Q: The target is a bacterial hemin receptor, with this sequence: MTPQQTELIQQSFAKVVPIADQAAVLFYDRLFEIAPDVKPMFHDADMAEQRRKLMETLGIVVTGLSRLETVLPAASALAKRHVGYGAKDEHYPIVGSALPWTLEKGLSEAWNPELADAWTTAYGTLSGYMISEAHGAQAAE

The starting nanobody, numbered sequentially along its chain, is: QVQLVESGGALVQPGGSLRLSCAASGFTFSGKVLRWYRQAPGKEREWVAGMQDFAGYISYEDSVKGRFTISRDDARNTVYLQMNSLKPEDTAVYYCNVADLLDYWGQGTQVTVSS

The two are predicted to dock like this:
Amino acid sequence: MTPQQTELIQQSFAKVVPIADQAAVLFYDRLFEIAPDVKPMFHDADMAEQRRKLMETLGIVVTGLSRLETVLPAASALAKRHVGYGAKDEHYPIVGSALPWTLEKGLSEAWNPELADAWTTAYGTLSGYMISEAHGAQAAE
Amino acid sequence: QVQLVESGGALVQPGGSLRLSCAASGFTFSGKVLRWYRQAPGKEREWVAGMQDFAGYISYEDSVKGRFTISRDDARNTVYLQMNSLKPEDTAVYYCNVADLLDYWGQGTQVTVSS
């Protein structure tokens, strides 16, 4: 992650905030299209709440990219808790595919390969860290 | 240790006002999402209001728009919910929620709106 990539992500996400609910609808529609097996996990869910939490969580991550060390302790704790909920390593790449697609649709003409690379790099870094922390917790048993 | 403690819940007549407070310790609100939820007897917990630093985002559940206001005081490390024009259907336990990548919850404060 370069400072330029961080700035690109923060500037682009600021453009998504005014359409946050629409973006979240696109995200879940895409997620369920590419991974239908995940959809039953949400059948009892309040989808308005899920969309709200998605966009809020993205805001937390985007804000924290400038000081990534401030996000990592929470990401570690979250990764470890998700093992107890049955989250699997394979779920992270699925989200990693749906998210850039959603941003491409939401940002339209503002989307470009440099921005795509920035978002993919950021997600890959965070998800890789979370997977590593989840395995570390299991090994400690 | 992260702690959230709600206060200010009371019995209030319909049309009245009440301000809830949620004092935090063990962390600051910078970069976090601040939320209020409520749970009426026999119902699921529902989101009421939220605010986030990014882009000055503040939002409300439709039934409380114009009546409730979420705010915060960083010097006191406290988030507030100002509730005006209270109705019997606002009766619930109100919960403070603060989130980074994990959710942190208070134990709740009871609000009762009754004649």

A: All structures and binding effects here are computed, not measured.

Q: What happens with V to H at nanobody position 33, A to W at 99 and L to E at 102?

A: This variant is predicted to be severely damaging. Originally, V33 in CDR1 rests against target E56 and I60, while in CDR3 A99 grazes target I60 and L102 meets target A77 and R81. The variant has no reliable binding pose, so the cause is unclear.

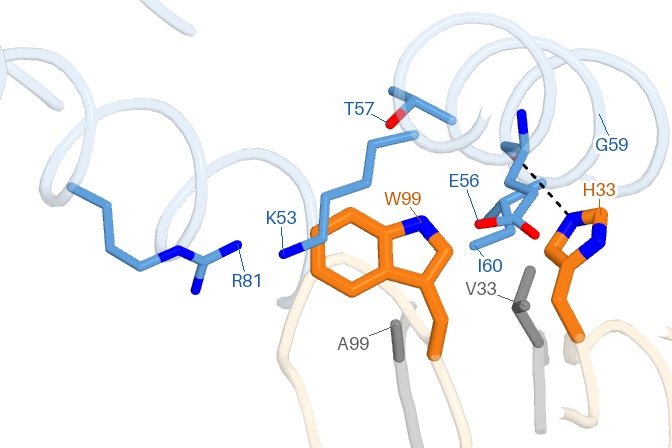
V33H and A99W near target E56 and I60, with old side chains gray, new ones orange and target residues blue. Each close-up shows one of several predicted models, with close polar atoms joined by dashes; the description keeps to bonds found in a majority of the models.

Q: And D to R at position 100, with L to Y at 102?

A: The pair is predicted to be very damaging. D100 in CDR3 only brushes target I60 and A74, and L102 lies beside target R81. Added bulk or positive charge may suit this area poorly, but no dependable pose emerges to check that.

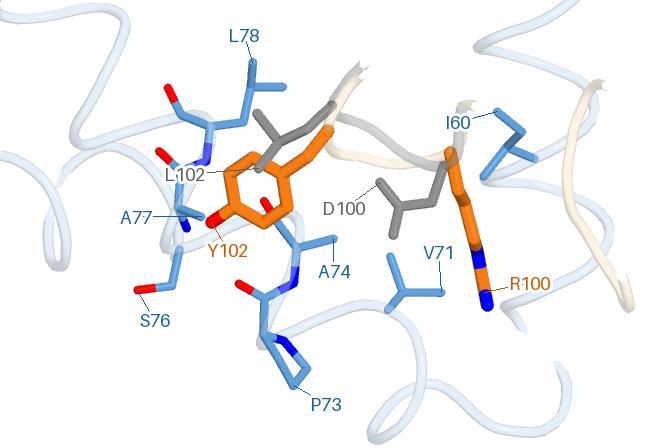
D100R and L102Y laid onto the earlier pose, near target I60, A74 and A77.

Q: What about V to H at 33, Q to Y at 52 and A to G at 99?

A: Again the prediction is heavily damaging, and the starting design stays. Q52 in CDR2 hydrogen-bonds to the backbone of target E56. A rigid tyrosine might not fit there, though the complex is too uncertain to single out any mutation.

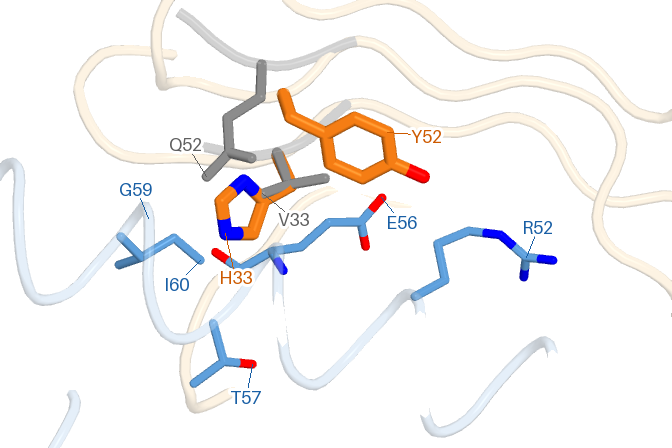
Q52Y and V33H laid onto the earlier pose, near target E56, G59 and I60.

Q: Next, Q to M at 52, Y to W at 57 and L to E at 102?

A: These are predicted to be highly advantageous, and all three enter the working design. M52 trades the hydrogen bond for nonpolar contact with target G59 and I60. Where Y57 in CDR2 meets only target V17, the larger W57 also reaches target F13, A20, M55 and E56. E102 keeps target A77 but leaves R81, which now hydrogen-bonds to the backbone of nanobody L101. Covering more hydrophobic surface plausibly helps, though no mutation is isolated.

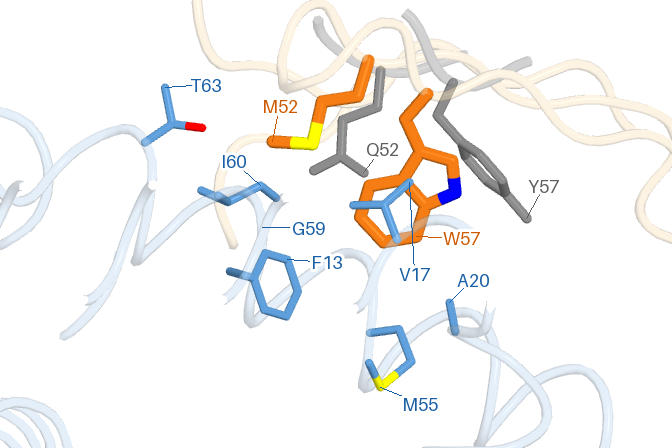
Y57W and Q52M near target F13, V17, M55 and I60.

Q: How about R to K at 35, F to L at 54 and A to S at 55?

A: The combination is predicted to be strongly damaging. In CDR1, K35 preserves the salt bridge to target E56 but sits near the like-charged target K53. In CDR2, F54 spans target Q10, F13, A14, V17 and V62, whereas L54 retains only F13. S55 loses alanine's contact with target A14, and W57 loses target A20. Salt bridges gained by nanobody E102 and D103 apparently cannot offset the reduced packing.

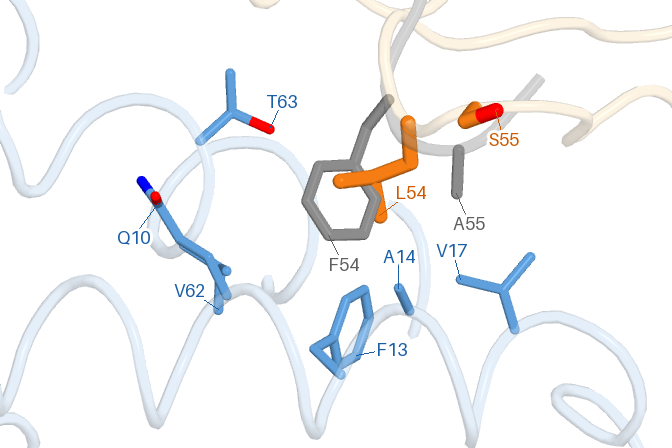
F54L and A55S near target F13, A14 and V17.

Q: What does A to W at position 99 do alone?

A: It is predicted to be advantageous and joins the working design. Alanine hardly reaches target I60, but tryptophan lies against target I60 and K53 and hydrogen-bonds to target T57. Its ring probably fills unused space while supplying a polar NH. Nanobody D103 also gains a salt bridge to target K53, although R35 now sits near that positive charge. The same mutation is in the first variant, so context evidently matters.

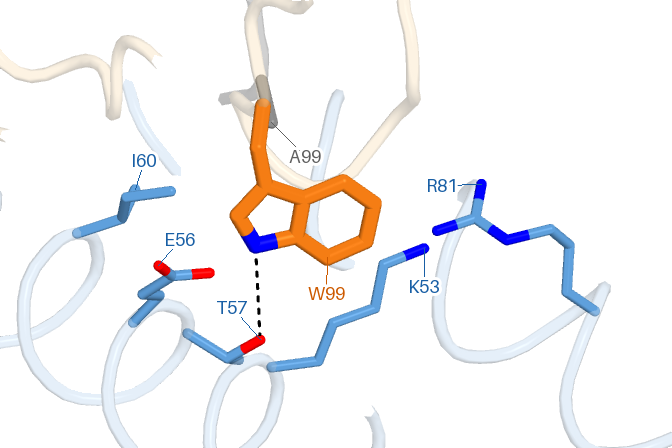
A99W near target K53, T57 and I60.

Q: Then M to L at 52, F to V at 54 and L to V at 101?

A: Together they are predicted to be badly damaging, leaving no trustworthy pose. M52 and F54 hold their nonpolar patches in the working design, while L101 in CDR3 nestles against target T57, I60 and A74. The replacements are hydrophobic but shorter, so they may fail to reach.

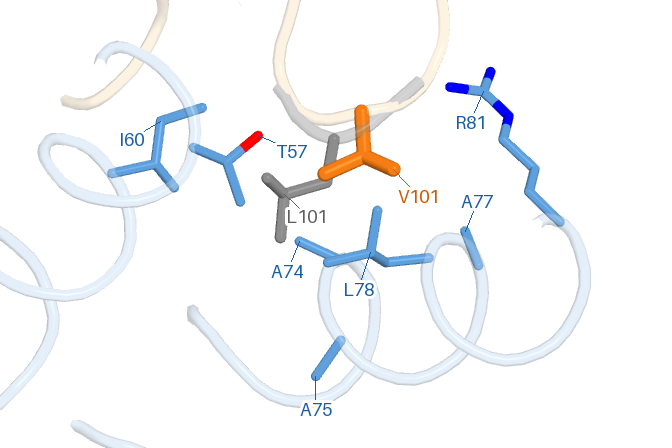
L101V near target T57, I60 and A74.

Q: What about V to H at 33 with E to Q at 102?

A: The prediction is advantageous, and both are carried forward. H33 keeps valine's contact with target E56 but gives up I60. Q102 leaves target A77 and just skims R81. Nearby, M52 and F54 pick up target T63, while F54 loses target V62. These small shifts do not clearly explain the gain, and neither mutation can take the credit alone.

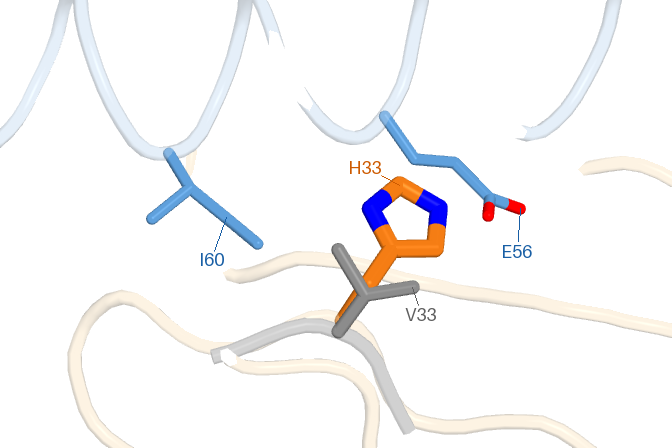
V33H near target E56 and I60.

Q: And L to A at position 101?

A: This single mutation is predicted to be severely damaging. Leucine fits against target T57, I60 and A74, with its backbone bonded to target R81. With alanine, no convincing pose remains. Since alanine could still make that backbone bond, the lost side-chain packing is the likely cause.

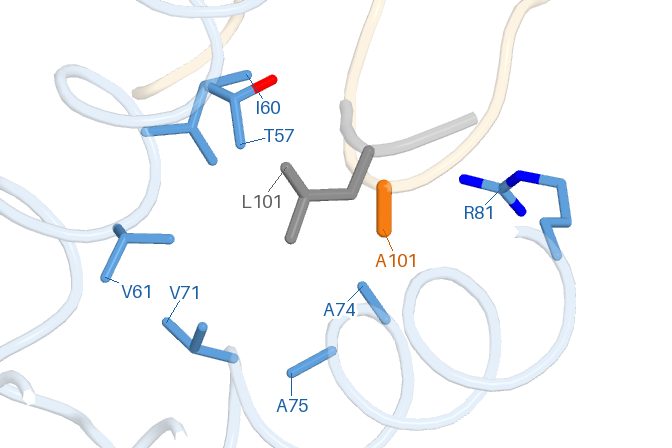
L101A laid onto the earlier pose, near target T57, I60 and A74.

Q: What follows from W to K at position 99?

A: A strongly damaging effect is predicted, with no settled pose. W99 covers target K53, E56 and I60 and hydrogen-bonds to T57. Lysine lacks that broad, flat surface and may be repelled by target K53.

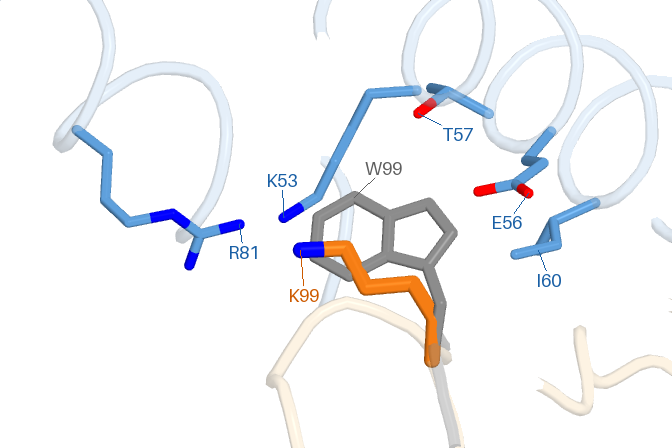
W99K laid onto the earlier pose, near target K53, T57 and I60.

Q: How does D to W at position 100 fare?

A: It is predicted to be very damaging, and the pose becomes unreliable. D100 makes only glancing contact with target I60 and A74, so its contacts offer little explanation. A large ring might crowd the site or reshape the loop between W99 and L101.

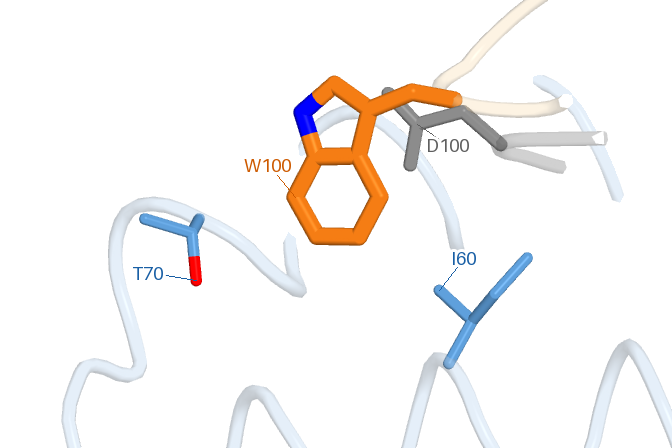
D100W near target I60 and T70.

Q: What about F to I at 54, W to N at 57 and W to L at 99?

A: Prediction rates this set as heavily damaging. The rings of F54 and W57 share target F13 and V17, while W99 covers target K53 and I60. Replacing them all with smaller side chains likely removes too much packing, though no credible pose shows which loss matters most.

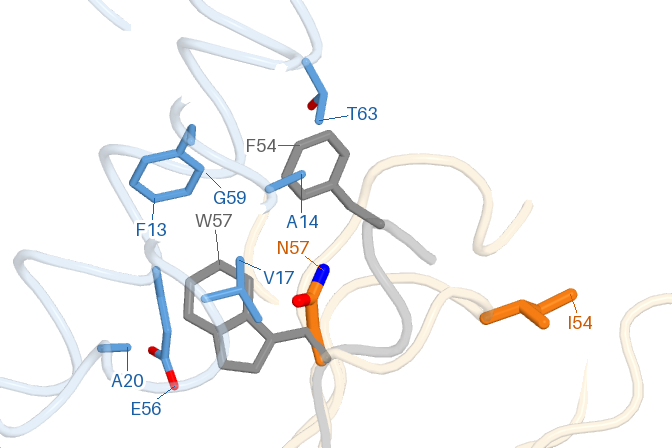
F54I and W57N laid onto the earlier pose, near target F13, A14 and V17.

Q: And G to S at position 31?

A: This is predicted to be tolerated, with essentially no change, so the working design keeps glycine. Either residue at this CDR1 position just skirts target I60 and T63, and the hydroxyl appears to add nothing.

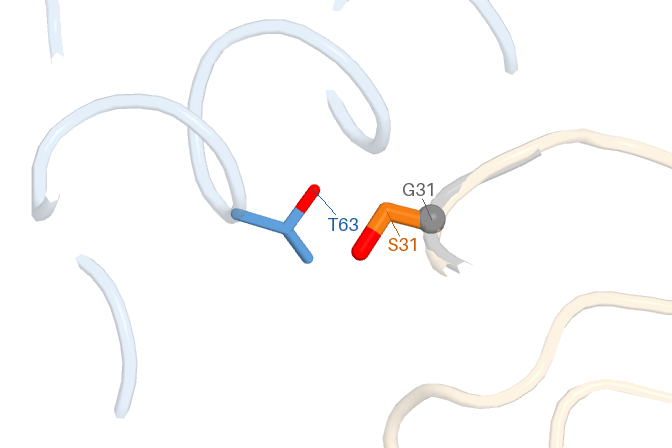
G31S near target T63.

Q: What happens with H to K at 33, R to K at 35 and D to K at 100?

A: The lysines are predicted to be deeply damaging. H33 and R35 both meet target E56, R35 through a salt bridge, while D100 is peripheral. Extra positive charge could clash with target R52 and K53, but that is conjecture without a firm pose.

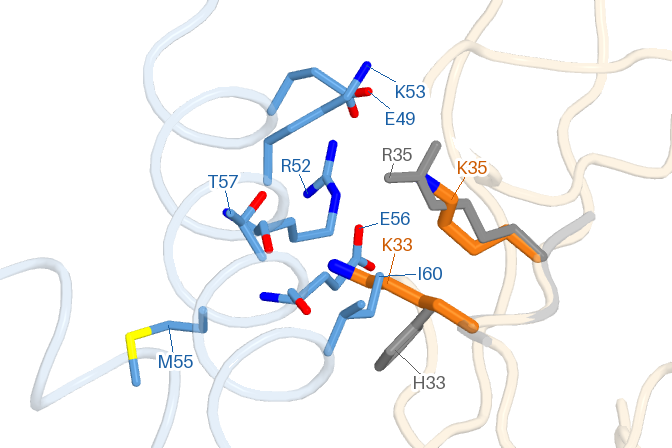
H33K and R35K laid onto the earlier pose, near target R52, K53 and E56.

Q: How about G to L at 31, F to E at 54 and D to R at 100?

A: This variant is predicted to be severely damaging, with no dependable pose. G31 and D100 have little contact, whereas F54 sits on target F13, A14, V17 and T63. Placing a charge on that largely nonpolar patch is probably costly, though the other mutations may contribute.

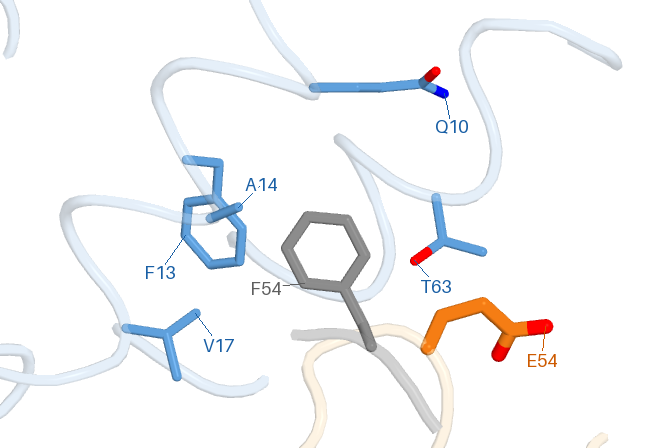
F54E near target F13, A14 and V17.

Q: Which design is best overall?

A: The working design with H33, M52, W57, W99 and Q102 is predicted to bind far better than the start, with a confidently modelled interface: QVQLVESGGALVQPGGSLRLSCAASGFTFSGKHLRWYRQAPGKEREWVAGMMDFAGWISYEDSVKGRFTISRDDARNTVYLQMNSLKPEDTAVYYCNVWDLQDYWGQGTQVTVSS

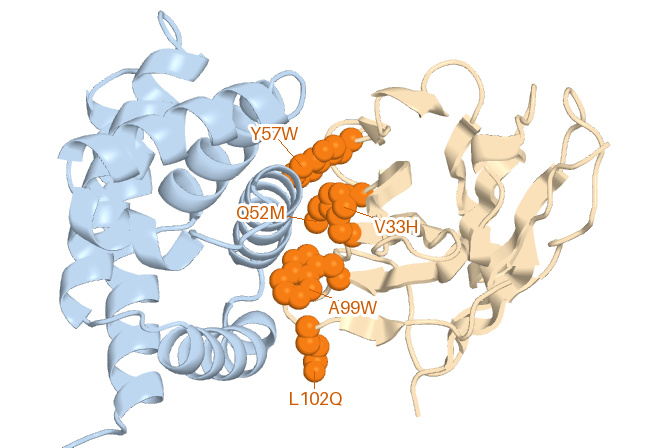
The final complex, with the target pale blue, the nanobody pale orange and side chains differing from the start as orange spheres.

Q: What does this target want from a binder?

A: The predictions favor large hydrophobic side chains against its helices. In CDR2, that means aromatic F54 and W57 over target F13 and V17, small A55 beside them, and flexible M52 along target G59 and I60. In CDR3, it means W99 by target K53, T57 and I60, and L101 by target I60 and A74. Single mutations support those two positions most directly.

Around this core, the favored design keeps salt bridges from R35 to target E56 and from D103 to target K53. H33 meets target E56, while framework Y37 and W47 meet target E49 and R52. Position 31 accepts glycine or serine, and 102 can be polar.

The predictions argue against shrinking the hydrophobic anchors or giving them a charge, adding lysines near target K53, and replacing D100 with something larger, despite how little it touches.